Single and paired swaps in a nanobody against a DUF4974 domain-containing protein

The surface of the target covered by this nanobody was formed by a stretch of helix, a neighboring strand and nearby loops. It was mixed in character: greasy side chains from the helix and strand lay among acidic helix residues, with basic residues in the loops. The target was a DUF4974 domain-containing protein from Parabacteroides. All structures and outcomes described here were computed; none has been tested by experiment.

Target sequence: MVFDNDCLADILISMEGRYNMDIECPRQFAASTRLSFTIRQESIEEVMEAMSLIAPIRYEIKKNKVYITPRK

Starting binder sequence: QVQLVESGGGSVQAGGSLRLSCAASGNTVRLAAMGWFRQGPGKEREGVASILILDGSTYYTDSVKGRFTISQDNAKNTIYLQMNSLKPEDTAMYFCAGLPRDPDNTKIASMIPYWGRGTQVTVSS

Predicted structure:
């Protein structure tokens, strides 16, 4: 999966399909945040850790759900 | 490959300061982002602060905003975390992380970070 200045909202939809997970994120933050990266064979945890370096997010993974909140 | 080496950890009393350093080395060191994560006793590892190497943008977790400052020295491939007004809840193992950059553009080459070994920070009341 390749993302090139895609909004986080679209990125998260694609990740839900790939990882078969539900991903919750505040709608306004997801729509206003844009990222560029490629997912190859990384795990959901690896991707979320990397996203924490390049975006102001905090996350929690429980079973089949990911909860994303913005850091301020 | 890239190696990350943390230094500057230690023990301090509440209200004190410490400065962490993380030096990146390797044959071709090209990073898109670097930052600090921490893991306290019985807790999951959490992001603390990060910096985008090319444009200097910084991000902080809420609990450290105004107290911690991340900075970079690109000539030394090094980032720093100045930690002021330290609190007991800041006690954790602090890990440096870095994301590789594609050498032909500004994009991230891999979503698997390089990790340092960690440096312990202990804040006593």
């Amino acid at each position: 999966m390749v993302f090139d200045n895609d909004c986080l909202a679209d990125i998260l939809i694609s990740m839900e399909g790939r990882y078969n997970m539900d991903i919750e994120c505040p709608r306004q933050f997801a729509a206003s945040t844009r990222l560029s990266f490629t997912i190859r064979q990384e795990s959901i945890e690896e991707v979320m850790e990397a996203m924490s370096l390049i975006a102001p997010i905090r996350y929690e993974i429980k079973k089949n759900k990911v909860y994303i909140t913005p850091r301020k | 490959q890239v190696q990350l080496v943390e230094s500057g950890g230690g023990s301090v009393q509440a209200g004190g300061s410490l400065r962490l350093s993380c030096a990146a080395s390797g044959n071709t060191v090209r990073l898109a982002a670097m930052g600090w994560f921490r893991q306290g006793p019985g807790k999951e590892r959490e992001g603390v602060a990060s910096i985008l190497i090319l444009d200097g943008s910084t991000y902080y977790t809420d609990s450290v905003k105004g107290r911690f400052t991340i900075s970079q020295d690109n000539a030394k491939n090094t980032i720093y975390l100045q930690m002021n007004s330290l609190k007991p809840e800041d006690t954790a193992m602090y890990f440096c992380a870095g994301l590789p950059r594609d050498p032909d553009n500004t994009k991230i080459a891999s979503m698997i970070p390089y990790w340092g070994r960690g440096t312990q920070v202990t804040v006593s009341s």

Numbering runs sequentially along each chain and does not follow an antibody scheme. The helix contributed E46 to I54, the strand S36 to I39, and the loops R40, E42, A55, P56, R71 and K72. In the starting model, binder CDR2 residues S50, L52 and Y59 covered the end of the helix around L53 to P56. CDR3 residues L99, I108, M111 and I112 lay along the helix and the strand, while framework R45 formed a salt bridge with target E49. Each candidate below was compared with the parent, meaning the best design up to that point.

The first candidate carried the swap S50L in CDR2. It probably impaired binding severely, and the starting design remained the parent. In the parent, the S50 side chain hydrogen-bonded to the backbone of target L53 and lay against that residue. The variant could not be placed reliably on the target, so L50 had no contacts to read. Leucine is larger than serine and cannot form hydrogen bonds through its side chain, which may be why it did not fit here.

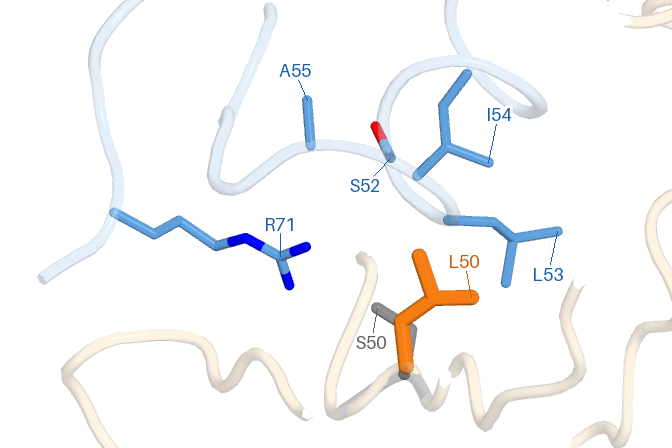
S50L, with the old side chain in gray, the new one in orange and target residues S52, L53, I54, A55 and R71 in blue, laid onto the earlier design's pose. Each close-up shows one of several predicted models, with close polar atoms joined by dashes; the text follows the consensus of the predictions, so the two can differ.

The next candidate combined S50D in CDR2 with P113D in CDR3. The grip of this variant on the target was predicted to loosen greatly, and the parent was kept. S50 had the contacts with L53 already described, whereas P113 only came near L53. The model gave no dependable placement for either aspartate. Both swaps introduced a negative charge, possibly a poor match for a surface rich in glutamate, but the pair does not show which one did the harm.

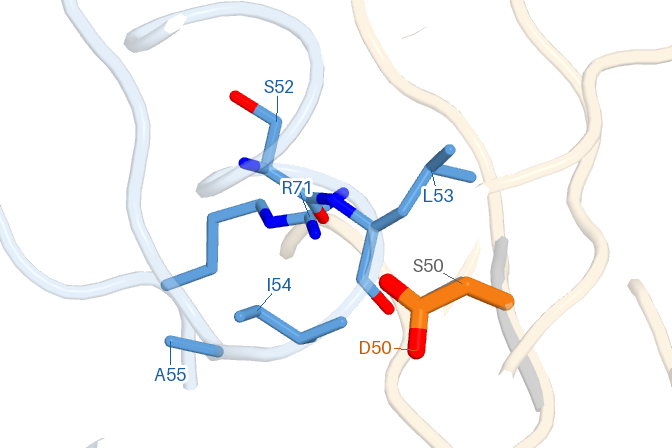
S50D, laid onto the earlier design's pose, with target residues S52, L53, I54, A55 and R71.

S50L/Y59L changed two CDR2 positions together. Relative to the parent, it seemed to strongly disfavor complex formation with the target, and it was not carried forward. Y59 had rested against target I54, A55 and P56, and S50 against L53; neither leucine could be located with confidence. Since S50L alone had been predicted to be just as damaging, this result says little about Y59L.

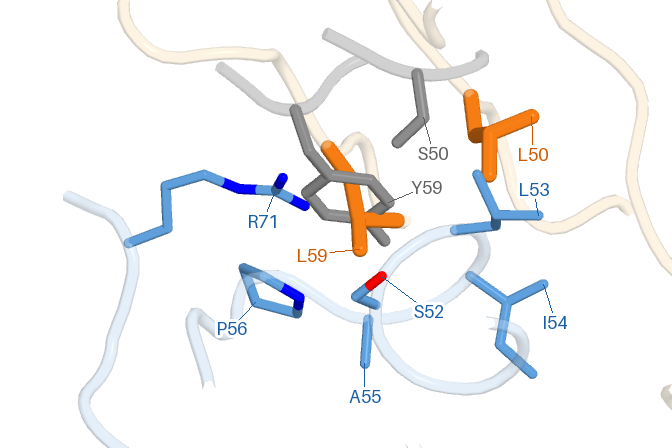
S50L/Y59L, with target residues S52, L53, I54, A55, P56 and R71.

A33K/L99W paired a CDR1 swap with one in CDR3. It was binding to the target that was assessed for this variant, and it was predicted to bind far less strongly than the parent, which stayed in place. A33 had sat close to L53 and I54 without firm contact, while L99 lay against A50 and L53. The binding arrangement was lost from the model. Both new side chains are much bulkier than the old ones, so crowding against the helix is a plausible cause, though the two effects cannot be separated.

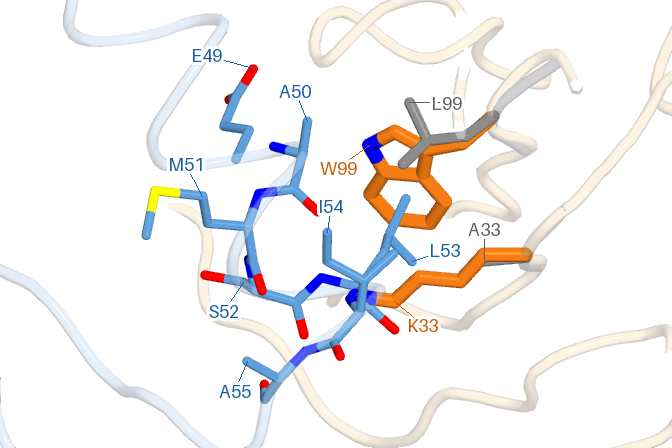
A33K/L99W, laid onto the earlier design's pose, with target residues E49, A50, M51, S52, L53, I54 and A55.

P113L was a single swap in CDR3. For this variant, the interface with the target was predicted to bind better, and it became the new parent. P113 had only approached L53, whereas L113 lay against E49 and A50. Binder A33 also gained contact with L53, while L99 gave up its contact there and kept A50. The likely reason is that leucine offered a larger greasy surface to the helix.

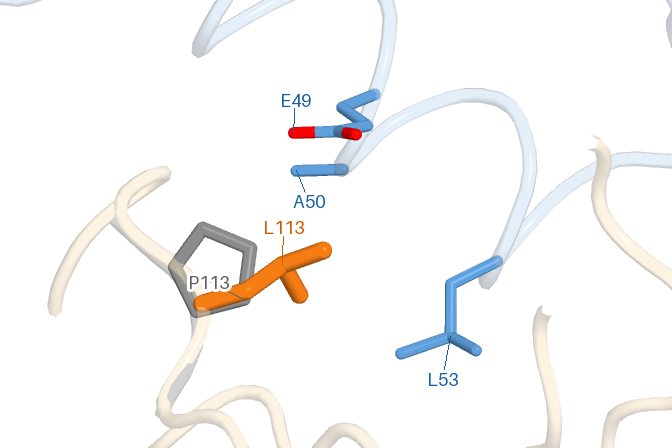
P113L, with target residues E49, A50 and L53.

V29S altered a CDR1 residue. It was predicted to render the binder neither noticeably more nor less potent at binding the target, and the P113L design remained the parent. Neither V29 nor S29 had a lasting contact with the target, which fits the lack of effect.

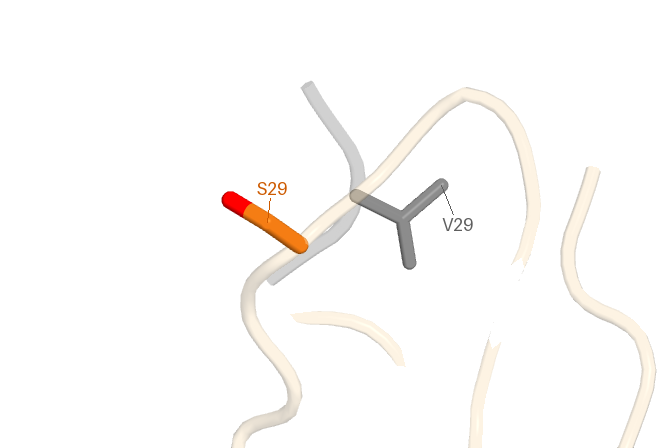
V29S, with no target residue close enough to be drawn.

G35R/L99F combined a CDR1 swap with a CDR3 swap. It probably impaired binding severely, and the parent was unchanged. G35 had lain near L53, and L99 against A50. Neither replacement had a trustworthy position in the model. Arginine is far larger than glycine and may have had no room, but the pair leaves the share due to L99F unknown.

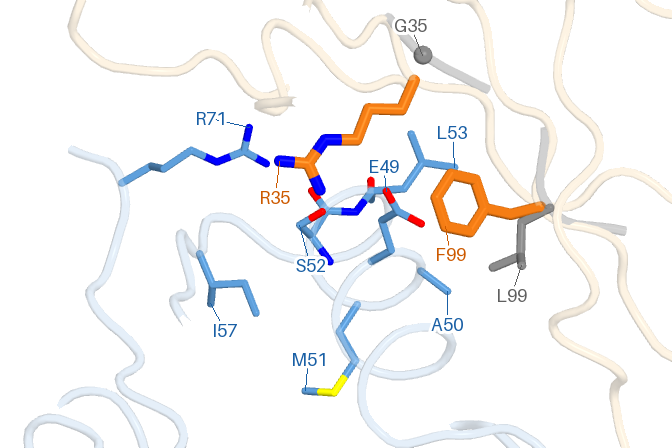
G35R/L99F, laid onto the earlier design's pose, with target residues E49, A50, M51, S52, L53, I57 and R71.

P100E placed an acidic residue in CDR3. The grip of the variant on the target was predicted to neither tighten nor loosen appreciably, and the swap was not kept. Position 100 had no lasting target contact before or after. Elsewhere, binder D102 and D104 gained salt bridges with target R40, and D102 also met T38. Against that, I108 lost I54, I112 lost E46, and the backbone of M111 lost its hydrogen bond to E42. These gains and losses may have offset one another.

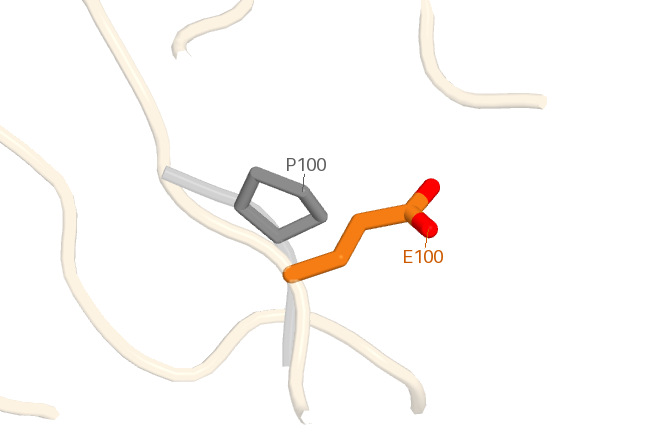
P100E, with no target residue close enough to be drawn.

S110G removed a small polar side chain from CDR3. Relative to the parent, it seemed to leave complex formation with the target about unaffected, so the parent stood. S110 had come no more than close to E42; G110 sat equally loosely near T38 and E42. With so little contact at stake, a neutral result is unsurprising.

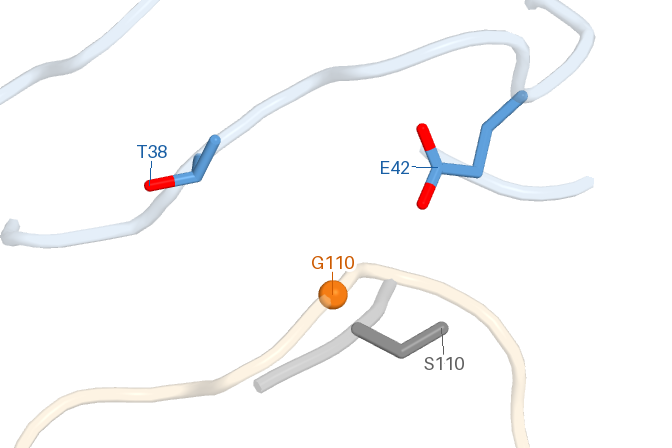
S110G, with target residues T38 and E42.

M111S/L113W changed two CDR3 residues. It was binding to the target that was assessed for this variant, and it was predicted to bind far less strongly than the parent, which was retained. M111 had lain against F37, E42, V47 and A50, with its backbone hydrogen-bonded to E42, and L113 had covered E49 and A50. The variant had no reliable pose. Serine is too small and polar to replace methionine's greasy contacts, a likely factor, although the tryptophan may have contributed.

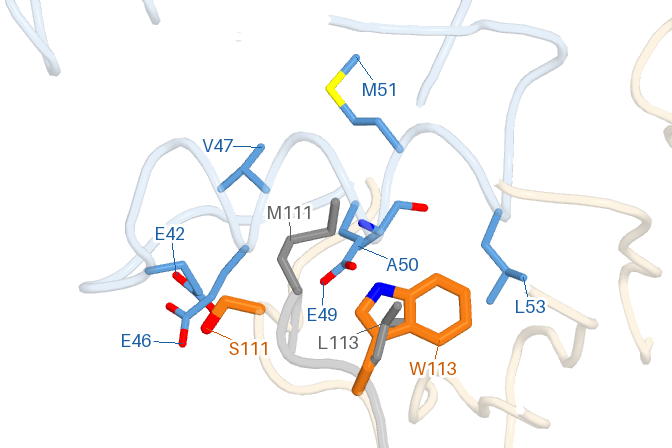
M111S/L113W, laid onto the earlier design's pose, with target residues E42, E46, V47, E49, A50, M51 and L53.

G35H tested the CDR1 glycine position by itself. For this variant, the interface with the target was predicted to bind far worse, and the parent was kept. G35 had been close to L53 with no firm contact, and the model could not settle the histidine variant on the target. Histidine's added bulk is the probable problem.

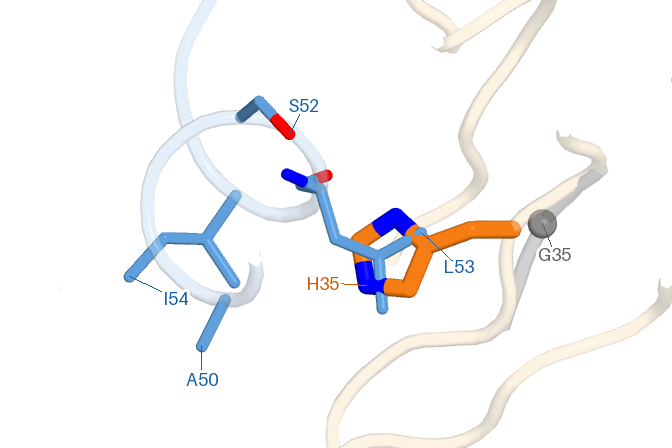
G35H, laid onto the earlier design's pose, with target residues A50, S52, L53 and I54.

G35L put a greasy side chain at the same CDR1 position. It was predicted to render the binder far less potent at binding the target, and it was set aside. Again G35's loose approach to L53 was replaced by a variant with no dependable pose. As leucine is uncharged and greasy, yet fared as badly as histidine, size seems a better explanation than polarity.

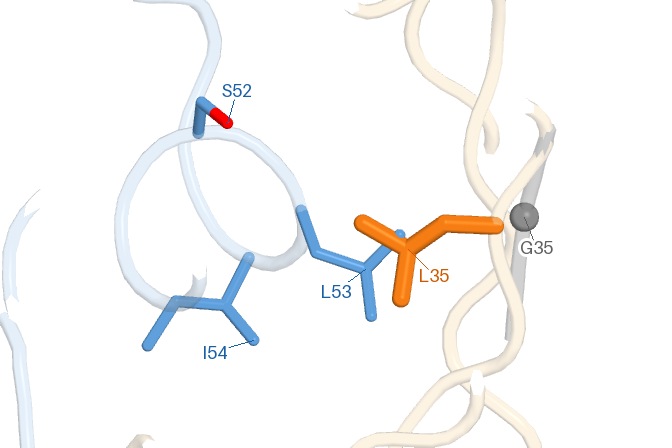
G35L, laid onto the earlier design's pose, with target residues S52, L53 and I54.

A109V enlarged a small CDR3 residue. It was predicted to improve binding by a large margin, and P113L/A109V became the parent. A109 had no lasting target contact in the previous parent, whereas the backbone of V109 hydrogen-bonded to R40. Neighboring I108 also gained backbone hydrogen bonding with T38. These bonds may have helped, but the contacts alone do not clearly account for so large a predicted gain.

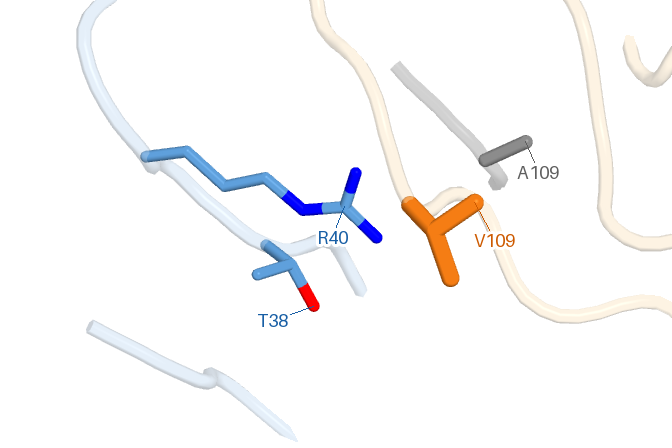
A109V, with target residues T38 and R40.

L52I/S110N joined a CDR2 swap to one in CDR3. The grip of the variant on the target was predicted to neither tighten nor loosen appreciably, and the parent was unchanged. I52 kept the contact with I54 that L52 had made, and N110 stayed loosely near T38, R40 and E42, much as S110 had. Both swaps were mild: leucine and isoleucine are similar in size and greasiness, and serine and asparagine are both polar.

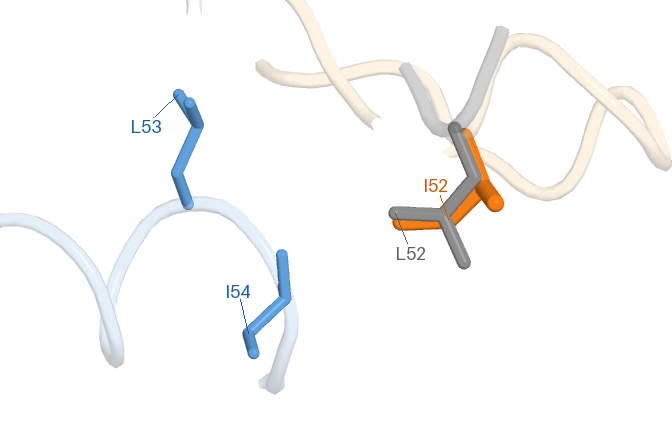
L52I, with target residues L53 and I54.

Y59G stripped the aromatic side chain from a CDR2 position. Relative to the parent, it seemed to leave complex formation with the target about unaffected, and it was not adopted. Y59 had covered I54, A55 and P56; G59 merely came near R71. The hydrogen bonds from S50 to L53, from D62 to K72 and between the backbones of I108 and T38 also disappeared. In return, L99 touched A50, and D102 met T38 and formed a salt bridge with R40. The new contacts may have compensated, but they do not fully explain why so much could be lost at no predicted cost.

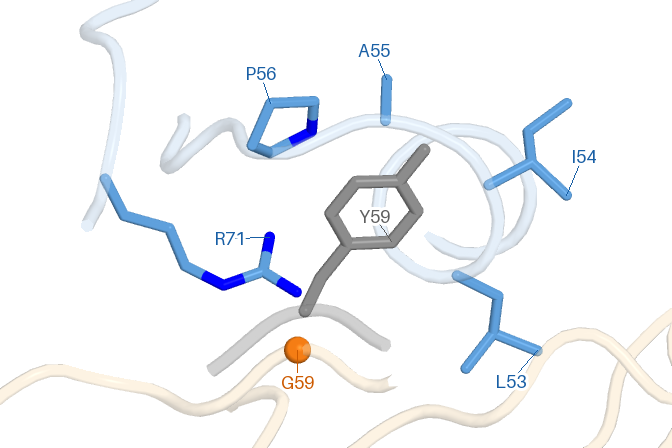
Y59G, with target residues L53, I54, A55, P56 and R71.

T106D/I112T changed two CDR3 positions. It was binding to the target that was assessed for this variant, and it was predicted to bind more strongly than the parent, so both swaps were carried forward. Position 106 had no lasting target contact before or after. I112 had lain against E42 and E46, while T112 only came near them, and S110 gained a hydrogen bond to E42. Polar threonine may sit more comfortably than isoleucine beside two glutamates, but the predicted benefit cannot be assigned to either swap.

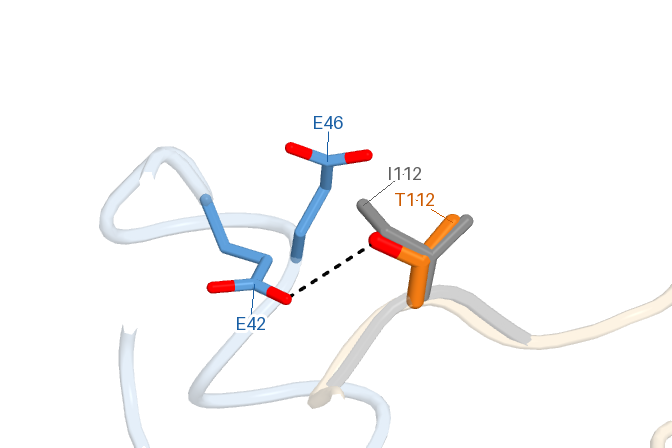
I112T, with target residues E42 and E46.

I108E/S110K introduced two charged residues into CDR3. For this variant, the interface with the target was predicted to bind far worse, and the parent was kept. I108 had rested on F37 and I54 and shared backbone hydrogen bonding with T38; E108 was only near T38. S110 lost its hydrogen bond to E42, and K110 lay close to R40, which has the same charge. V109 picked up F37 and backbone bonding with T38, but M111's backbone bond to E42 was lost. Trading greasy contact for charge, and setting lysine beside arginine, both look unfavorable, and their effects remain entangled.

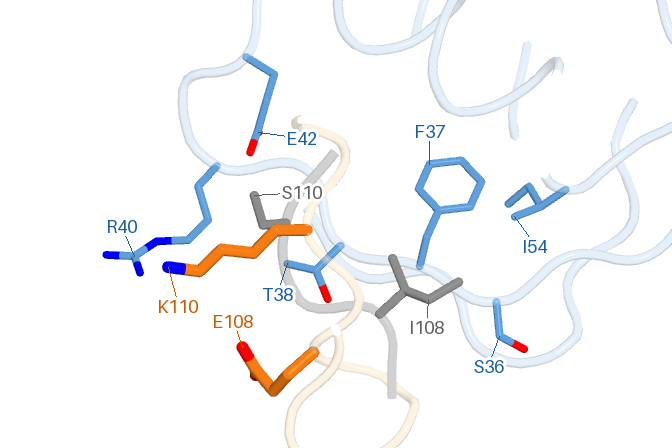
I108E/S110K, with target residues S36, F37, T38, R40, E42 and I54.

I108G emptied the same CDR3 position on its own. It was predicted to render the binder less potent at binding the target, and it was rejected. The isoleucine's contacts with F37 and I54 and its backbone bonding with T38 gave way to a loose approach to S36. The hydrogen bonds of S110 and of M111's backbone to E42 were lost too. L99 reached L53, D102 hydrogen-bonded to T38 and D104 formed a salt bridge with R40, evidently without making up the difference. Loss of the greasy side chain is the simplest explanation.

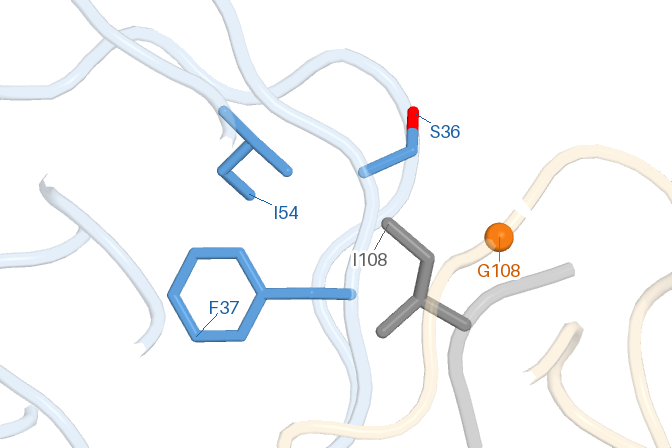
I108G, with target residues S36, F37 and I54.

L99Q/L113I altered two CDR3 leucines. It probably impaired binding severely, and the parent was left as it was. Q99 touched A50 and L53, where L99 had touched A50 alone; I113 kept E49 and A50 but lost L53. A33 also lost L53, and I108 exchanged I54 and its backbone bonding with T38 for D4 and S36, while D102 met T38. Polar glutamine may suit this greasy patch poorly, but the swaps were not separated, and the contacts that remained do not explain so large a predicted drop.

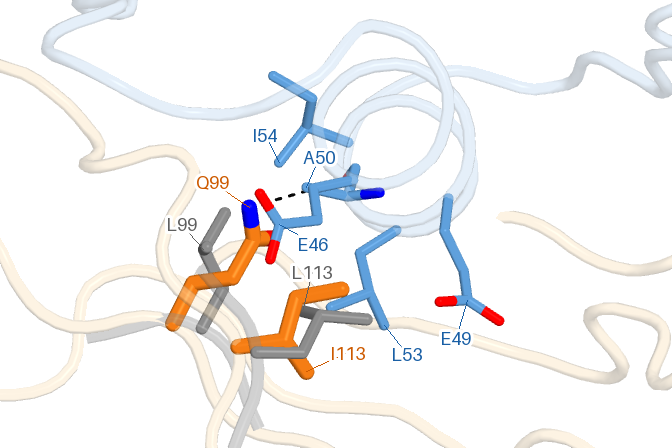
L99Q/L113I, with target residues E46, E49, A50, L53 and I54.

The best design overall therefore carried P113L/A109V/T106D/I112T, and it was predicted to bind far more strongly than the starting design.

Final binder sequence: QVQLVESGGGSVQAGGSLRLSCAASGNTVRLAAMGWFRQGPGKEREGVASILILDGSTYYTDSVKGRFTISQDNAKNTIYLQMNSLKPEDTAMYFCAGLPRDPDNDKIVSMTLYWGRGTQVTVSS

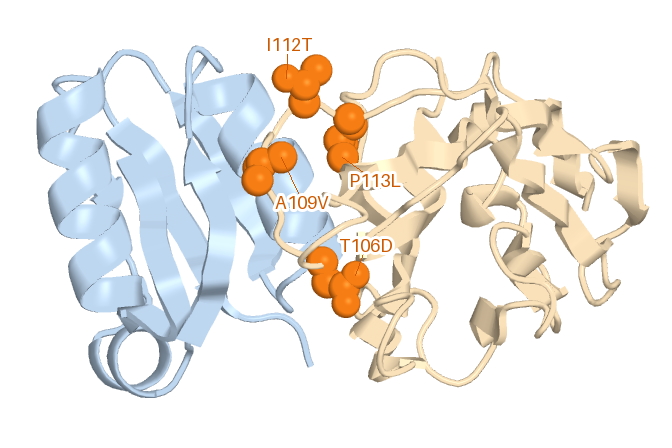
The whole final complex, with the target in pale blue, the binder in pale orange and the side chains that differ from the start as orange spheres.

Taken together, the predictions favor a binder that sets greasy CDR3 side chains against the target's helix and strand. Position 113 favored leucine over proline, next to E49, A50 and L53. Position 108 favored isoleucine against F37 and I54, since glycine alone weakened predicted binding. M111, lying against F37, E42, V47, A50 and M51, and L99, against A50, are probably best left alone, although their replacements were tried only in pairs. Valine was favored at 109, for reasons the contacts only partly show.

Close to L53, small residues were preferred. G35 tolerated none of the larger side chains tried, two of them in isolation. S50 is best kept as a small, neutral, polar residue: leucine alone was predicted to be very damaging, and aspartate failed in a pair. A33 also seems best kept small, on the weaker evidence of one paired swap. Near E42 and E46, threonine at 112 was acceptable and perhaps helpful, while lysine at 110, close to R40, is probably better avoided, though it was tried only alongside I108E. Positions 29 and 100 appeared free to vary. So, less expectedly, did 59, where even glycine was tolerated in the model despite the contacts it gave up.